Researcher: The surface in question is a patch of helices, loops and a short stretch of strand on the protein Q9YBD5 (UniProt), where charged side chains lie among prolines and other nonpolar residues. I have a series of nanobody mutants to compare against it, with each chain numbered sequentially rather than by an antibody scheme.

Target: MEGEGLLVRKIRSGVVIDHIPPGRAFTMLKALGLLPPRGYRWRIAVVINAESSKLGRKDILKIEGYKPRQRDLEVLGIIAPGATFNVIEDYKVVEKVKLKLPEESQGVLRCPNPTCITRKEREKAVSKMVLVSQDPPAYRCVYCGTTVMGDEIHDLISP

Starting nanobody: EVQLVESGGGVVQPGGSLRLSCAASGFFFSETAMSWVRQAPGKGPEWVSSIFTLSGRTMYADSVKGRFTISRDNSKNTLYLQMNSLRPEDTALYYCAKDLYSWVKHDRSSQGTLVTVSS

A model of the two together, with the target as the first chain:
């Protein structure tokens, strides 16, 4: 059964992200700029540690009235690959996307190497990080070769 | 409003130790990577150290590696820098920065904490 209403009411329009690995819902809100100080204009429901037939446990995020941006799917795919991104209109799912690790990230993931050319005061060199492993997730900077893996990748997301 | 308040600086002799603290508020500290930055008189900002959010992995500038230790206490919203074997060239204004990238001095609430290493 569609069990969404048992914990949190259905939303009329916006976004529902389901099958989030446990513990990552707030990471998503932060990365989307939906937490304080900026985020309190949105009606947001967060379900932590719900049962999941796919994952055993999951987080769920419901954001009323949210219109996703092009980069939002990239950001969310970095945080929770495999999660389900649902666009809701009139209480119905009108689009469903499985989030995935992007093959490349340009300007979204920044290189953590403080001596990288992309970290210099000259901001002409836009960061470019390339996926080099799915499991564990790993990205490599095309400029300096620095590789970051696992949950550390979440710290690289540009605000 | 984001606030970062540094403390623990002072005057020490070469070879001495200091522990700096950075009290943070106005953001989700436990979900934010943090950095220490220093600025010596007449010089630009210099990155010192960073700590990742979940892994807790640390990074250090070559000039401080082996002598300085960055750490954090998420329950107290506090970032630390343990500085051992201090040298005169470590003399600088030290400040903390939100995330791995914001190591240019522009913190609205931060004045930093001065460390002076001299005989």
């Amino acid at each position: 059964m569609e069990g969404e209403g048992l914990l949190v009411r259905k939303i009329r329009s916006g976004v529902v992200i389901d099958h989030i690995p446990p513990g990552r819902a707030f990471t998503m809100l932060k990365a989307l700029g939906l937490l304080p100080p900026r985020g309190y204009r949105w009606r947001i429901a967060v379900v932590i540690n719900a049962e999941s037939s796919k994952l055993g446990r999951k987080d769920i995020l419901k954001i009323e009235g949210y219109k996703p941006r092009q980069r939002d799917l990239e950001v969310l795919g970095i945080i929770a690959p495999g999660a389900t991104f649902n666009v809701i209109e009139d209480y119905k799912v009108v689009e469903k996307v499985k989030l995935k690790l992007p093959e490349e990230s340009q300007g979204v993931l920044r290189c953590p190497n403080p001596t990288c050319i992309t970290r210099k005061e000259r901001e002409k060199a836009v960061s470019k990080m390339v996926l080099v492993s799915q499991d564990p997730p790993a990205y490599r900077c095309v400029y300096c070769g620095t590789t970051v893996m696992g949950d550390e990748i979440h710290d690289l997301i540009s605000p | 409003e984001v606030q970062l308040v540094e403390s623990g600086g002072g005057v020490v002799q070469p070879g001495g130790s200091l522990r700096l603290s950075c009290a943070a508020s106005g953001f989700f500290f436990s979900e934010t990577a943090m950095s220490w930055v220093r600025q010596a008189p007449g010089k630009g900002p210099e990155w010192v150290s960073s700590i990742f959010t979940l892994s807790g992995r640390t990074m250090y500038a070559d000039s401080v590696k082996g002598r300085f230790t960055i750490s954090r206490d998420n329950s107290k919203n506090t970032l630390y820098l343990q500085m051992n074997s201090l040298r005169p060239e470590d003399t600088a204004l030290y400040y903390c920065a939100k995330d791995l990238y914001s190591w240019v001095k522009h913190d609205r609430s931060s004045q930093g904490t001065l460390v002076t290493v001299s005989s």

Modeller: Every structure and binding effect I describe is computed, not measured. Substitutions are all in the nanobody, and I flag the target's residues as such.

Researcher: Does F52Y/S55R cost us anything in binding?

Modeller: Yes, predicted binding falls. These CDR2 substitutions add a hydroxyl to a ring and replace a small serine with a long, positive side chain. Neither the start nor the mutant can be placed reliably on the target, so contacts cannot explain the loss. The start remains the working design.

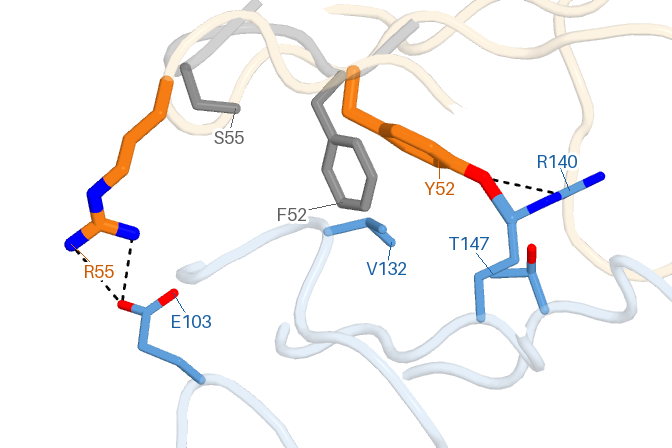
F52Y/S55R near target E103, V132, R140 and T147, with the old binder overlaid on the new pose, old side chains gray, new ones orange and target residues blue. These views use one predicted model apiece and draw its polar contacts as dashes; the text follows the consensus of the predictions, so the two can differ.

Researcher: Should I prioritize T32Y/F52Y/L100F/V104E when choosing what to make?

Modeller: Yes, predicted binding rises, and a well-defined complex appears. In CDR1, Y32 lies against target K30, and in CDR2, Y52 rests on target E152 and D155. In CDR3, F100 meets target P112 and L156, while E104 just grazes target R119 and K120. Plausibly the larger rings cover more surface and the acid suits its basic neighbours, but no substitution can take individual credit. All four enter the working design.

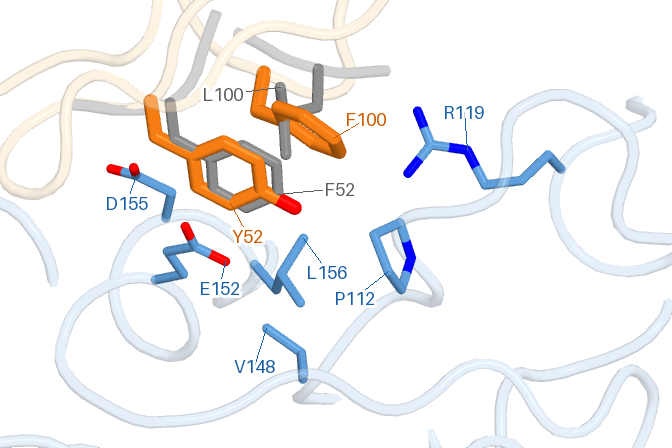
F52Y and L100F with target P112, R119, V148, E152, D155 and L156.

Researcher: Does W103D/E104T weaken binding?

Modeller: Yes, severely, in the prediction. In the working design, W103 of CDR3 leans on target R119, with E104 close by. The mutant has no dependable placement. It still offers an acid in this stretch, which suggests that charge alone cannot replace the broad ring and the glutamate's reach.

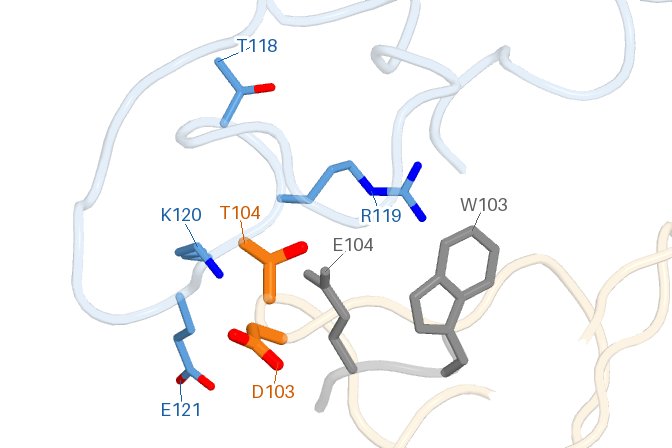
W103D/E104T near target T118, R119, K120 and E121, with the old binder overlaid on the new pose.

Researcher: Gain, loss or no change from F28Y/F100K?

Modeller: A large predicted loss. Beforehand, F28 in CDR1 sits against target F26, L35 and P36, and F100 against target P112 and L156. Afterwards, the binding position is uncertain. Both substitutions bring polarity to nonpolar patches, so either could be responsible.

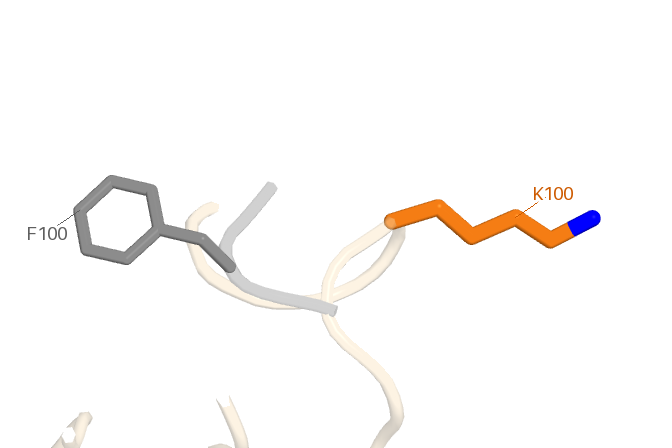
F100K, with the old binder overlaid on the new pose and no target residue near enough to draw.

Researcher: In your view, is T32Y's reversal within Y32T/S55F/F100L/E104V, taken as a whole mutant, a gain or a loss?

Modeller: Seemingly a heavy loss, as modelled. The rings that meet target K30, P112 and L156 go, as does the acid at 104. Phenylalanine also replaces S55, which hydrogen-bonds to target E152. No clear pose survives, and the three reversions obscure the effect of S55F itself.

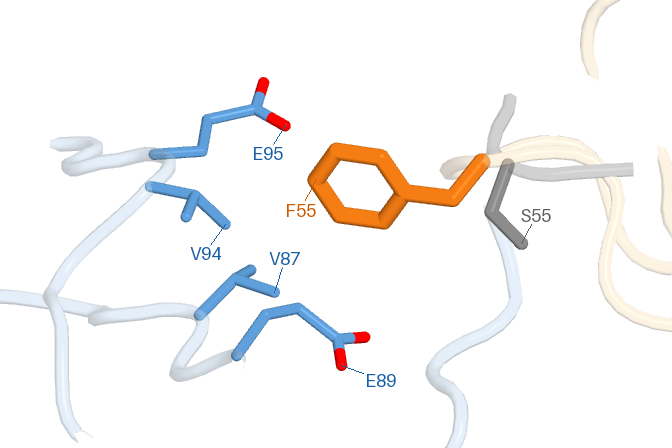
S55F near target V87, E89, V94 and E95, with the old binder overlaid on the new pose.

Researcher: Does Y32T/F100L/Y101W/E104V cost us anything?

Modeller: Yes, much of the predicted binding. The same reversions now accompany a larger ring at 101, where tyrosine lies against target R110 and R119. Again the placement is unreliable. Tryptophan does not rescue the reversions, though its own effect is unknown.

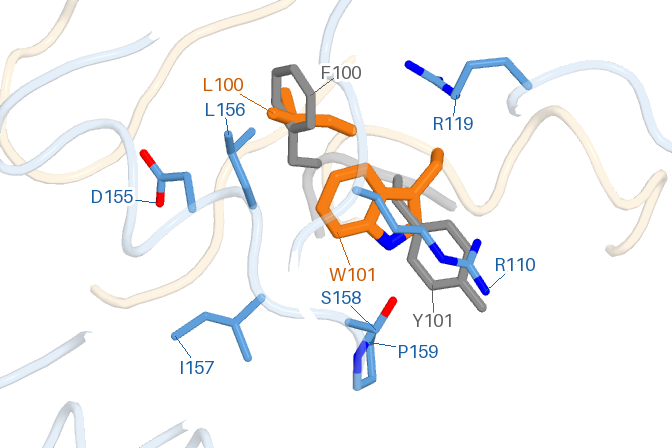
Y101W and F100L with target R110, R119 and D155 through P159.

Researcher: Should I prioritize F28W/L54S?

Modeller: Yes, expected binding rises sharply. W28 covers the same target F26, L35 and P36 as phenylalanine, and its larger ring may bury more of that greasy patch. In CDR2, L54 rests against target D151, whereas S54 only brushes target D155. Removing a hydrophobic group from acidic surroundings could also help. Both join the working design.

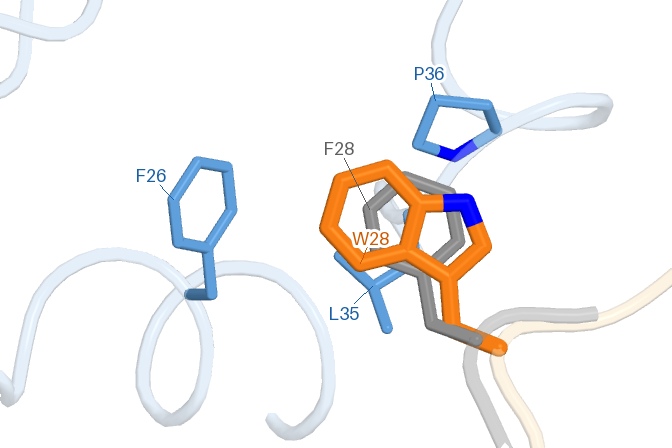
F28W with target F26, L35 and P36.

Researcher: Does A33V weaken binding?

Modeller: Yes, the computed drop is steep. A33, in CDR1, sits directly against target D155, and with valine the nanobody finds no convincing position. I infer there is too little room for a branched side chain.

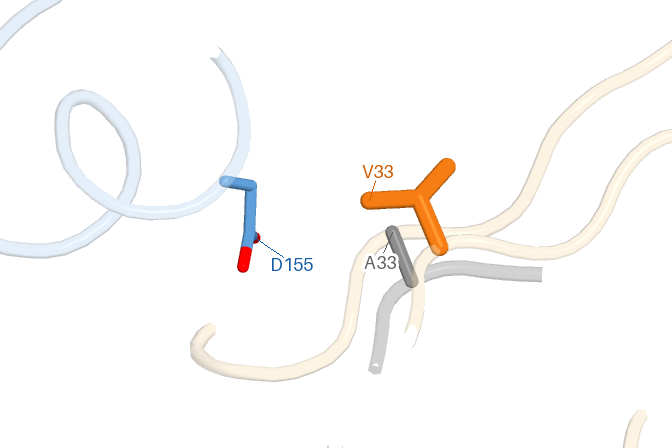
A33V with target D155.

Researcher: Gain, loss or no change from A33N?

Modeller: Another large predicted loss. Asparagine could in principle hydrogen-bond to target D155, yet alanine's close fit gives way to an undefined complex. With polar and nonpolar replacements both faring badly, size is the likelier problem. A33 stays.

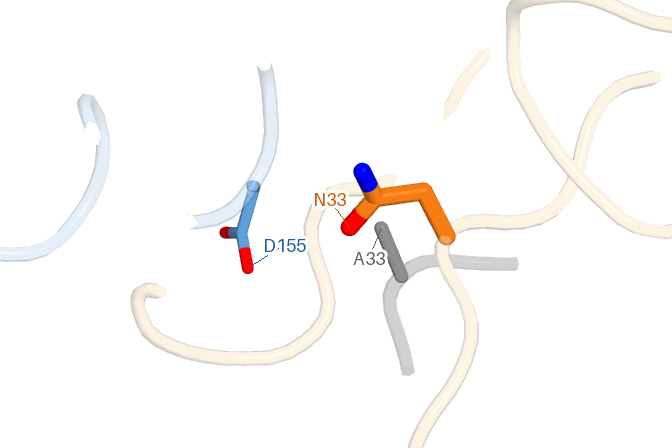
A33N with target D155.

Researcher: Would you call T53A a gain or a loss?

Modeller: Seemingly neither; the prediction is a wash. This CDR2 position loses its side-chain hydrogen bond to target D155 but keeps the backbone one. Elsewhere, W28 gains a hydrogen bond to the backbone of target P36, while S54 touches target D151 and bonds through its own backbone to target D155. Against that, A33 and F100 lose contact with target D155, and F100 with target P112. These shifts may cancel. The working design keeps T53.

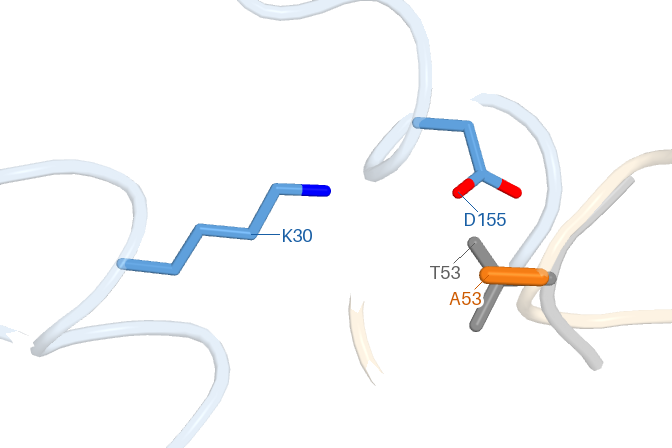
T53A with target K30 and D155.

Researcher: Is there a binding cost to W28F/R57E?

Modeller: Yes, a large one is predicted. The ring on target F26, L35 and P36 shrinks, and R57 in CDR2, which forms a salt bridge with target E152, reverses charge. The resulting pose cannot be trusted. Repulsion between the acids is plausible, but the smaller ring may contribute too.

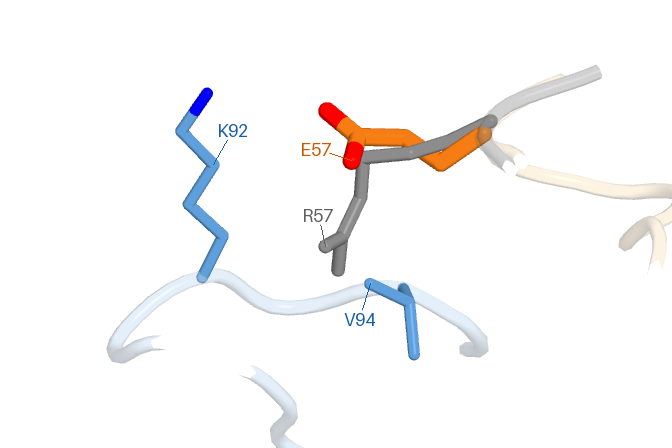
R57E near target K92 and V94, with the old binder overlaid on the new pose.

Researcher: Does T53S deserve priority?

Modeller: Yes, modelled binding improves. Serine keeps both the backbone and side-chain hydrogen bonds to target D155, so its own contacts do not explain the gain. Nearby, R57 acquires a hydrogen bond to the backbone of target T147 and lies less closely against target E152, while retaining the salt bridge. Perhaps dropping the methyl while keeping the hydroxyl lets the loop settle. S53 enters the working design.

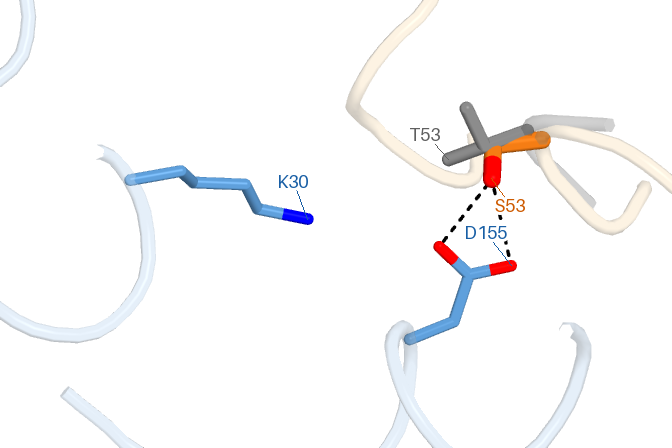
T53S with target K30 and D155.

Researcher: Does S55H/F100R weaken binding?

Modeller: Yes, greatly, by the prediction. In the working design, S55 hydrogen-bonds to target E152, while F100 nestles against target P112, D155 and L156 and bonds through its backbone to target R119. The mutant has no settled orientation. Histidine may crowd its site, and arginine may suit a partly nonpolar spot near target R119 poorly, but the effects cannot be separated.

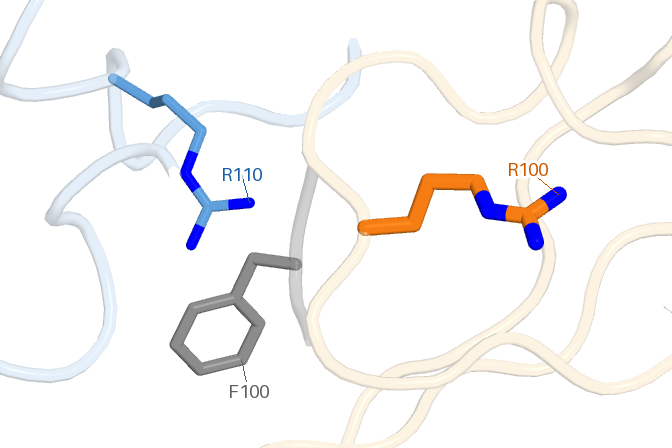
F100R near target R110, with the old binder overlaid on the new pose.

Researcher: Gain, loss or no change from R57N?

Modeller: A large computed loss. Asparagine hydrogen-bonds to target E152, but the salt bridge and the bond to target T147 disappear. E31 also loses its hydrogen bond to target T27, and M59 and F100 leave target P112. A new salt bridge from D99 to target R110 and new contacts from Y101 to target C111 apparently do not compensate. Arginine's charge and reach probably help seat the whole nanobody, and R57 stays.

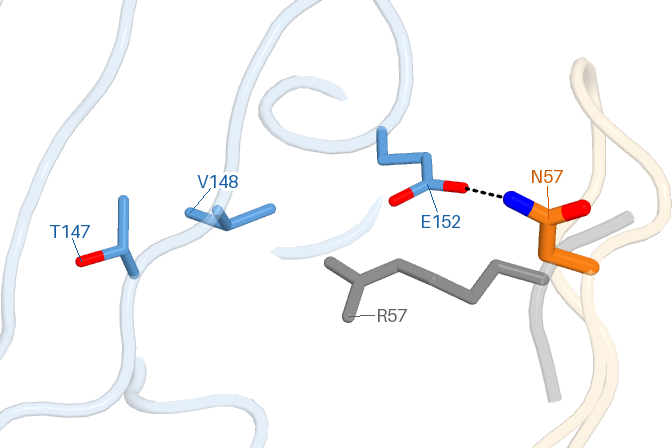
R57N with target T147, V148 and E152.

Researcher: Which design comes out best overall?

Modeller: The one carrying F28W/T32Y/F52Y/T53S/L54S/L100F/V104E. It is predicted to bind far better than the start, with a confidently modelled interface.

Its sequence: EVQLVESGGGVVQPGGSLRLSCAASGFWFSEYAMSWVRQAPGKGPEWVSSIYSSSGRTMYADSVKGRFTISRDNSKNTLYLQMNSLRPEDTALYYCAKDFYSWEKHDRSSQGTLVTVSS

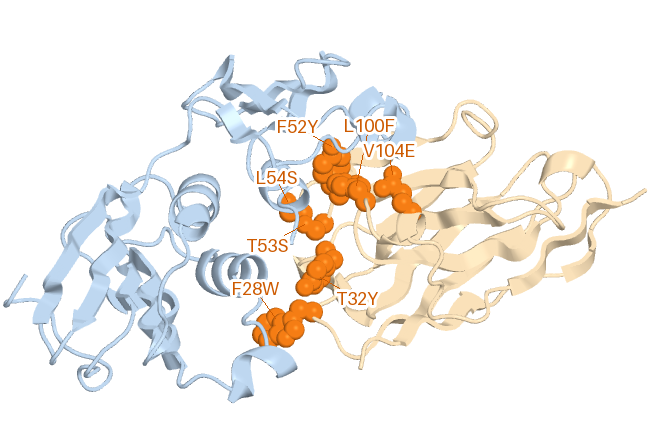
The whole final complex, with the target pale blue, the binder pale orange and side chains that differ from the start as orange spheres.

Researcher: What does this target want from a binder?

Modeller: The predictions favor aromatic rings on its nonpolar patches, with W28 on target F26, L35 and P36, and F100 on target P112 and L156. Tyrosines at 32, 52 and 101 lie along charged target side chains, and E104 forms salt bridges with target R110 and R119 in the final model. Support for all of these comes from combined substitutions.

Single substitutions speak more clearly around the target's acidic helix. There the predictions favor a tiny alanine at 33 and serine at 53 against target D155, and a long, positive arginine at 57 reaching target E152, which S55 also hydrogen-bonds. They disfavor enlarging 33 or giving up that arginine and, less certainly, bulk at 55, positive charge at 100 or losing the ring at 103.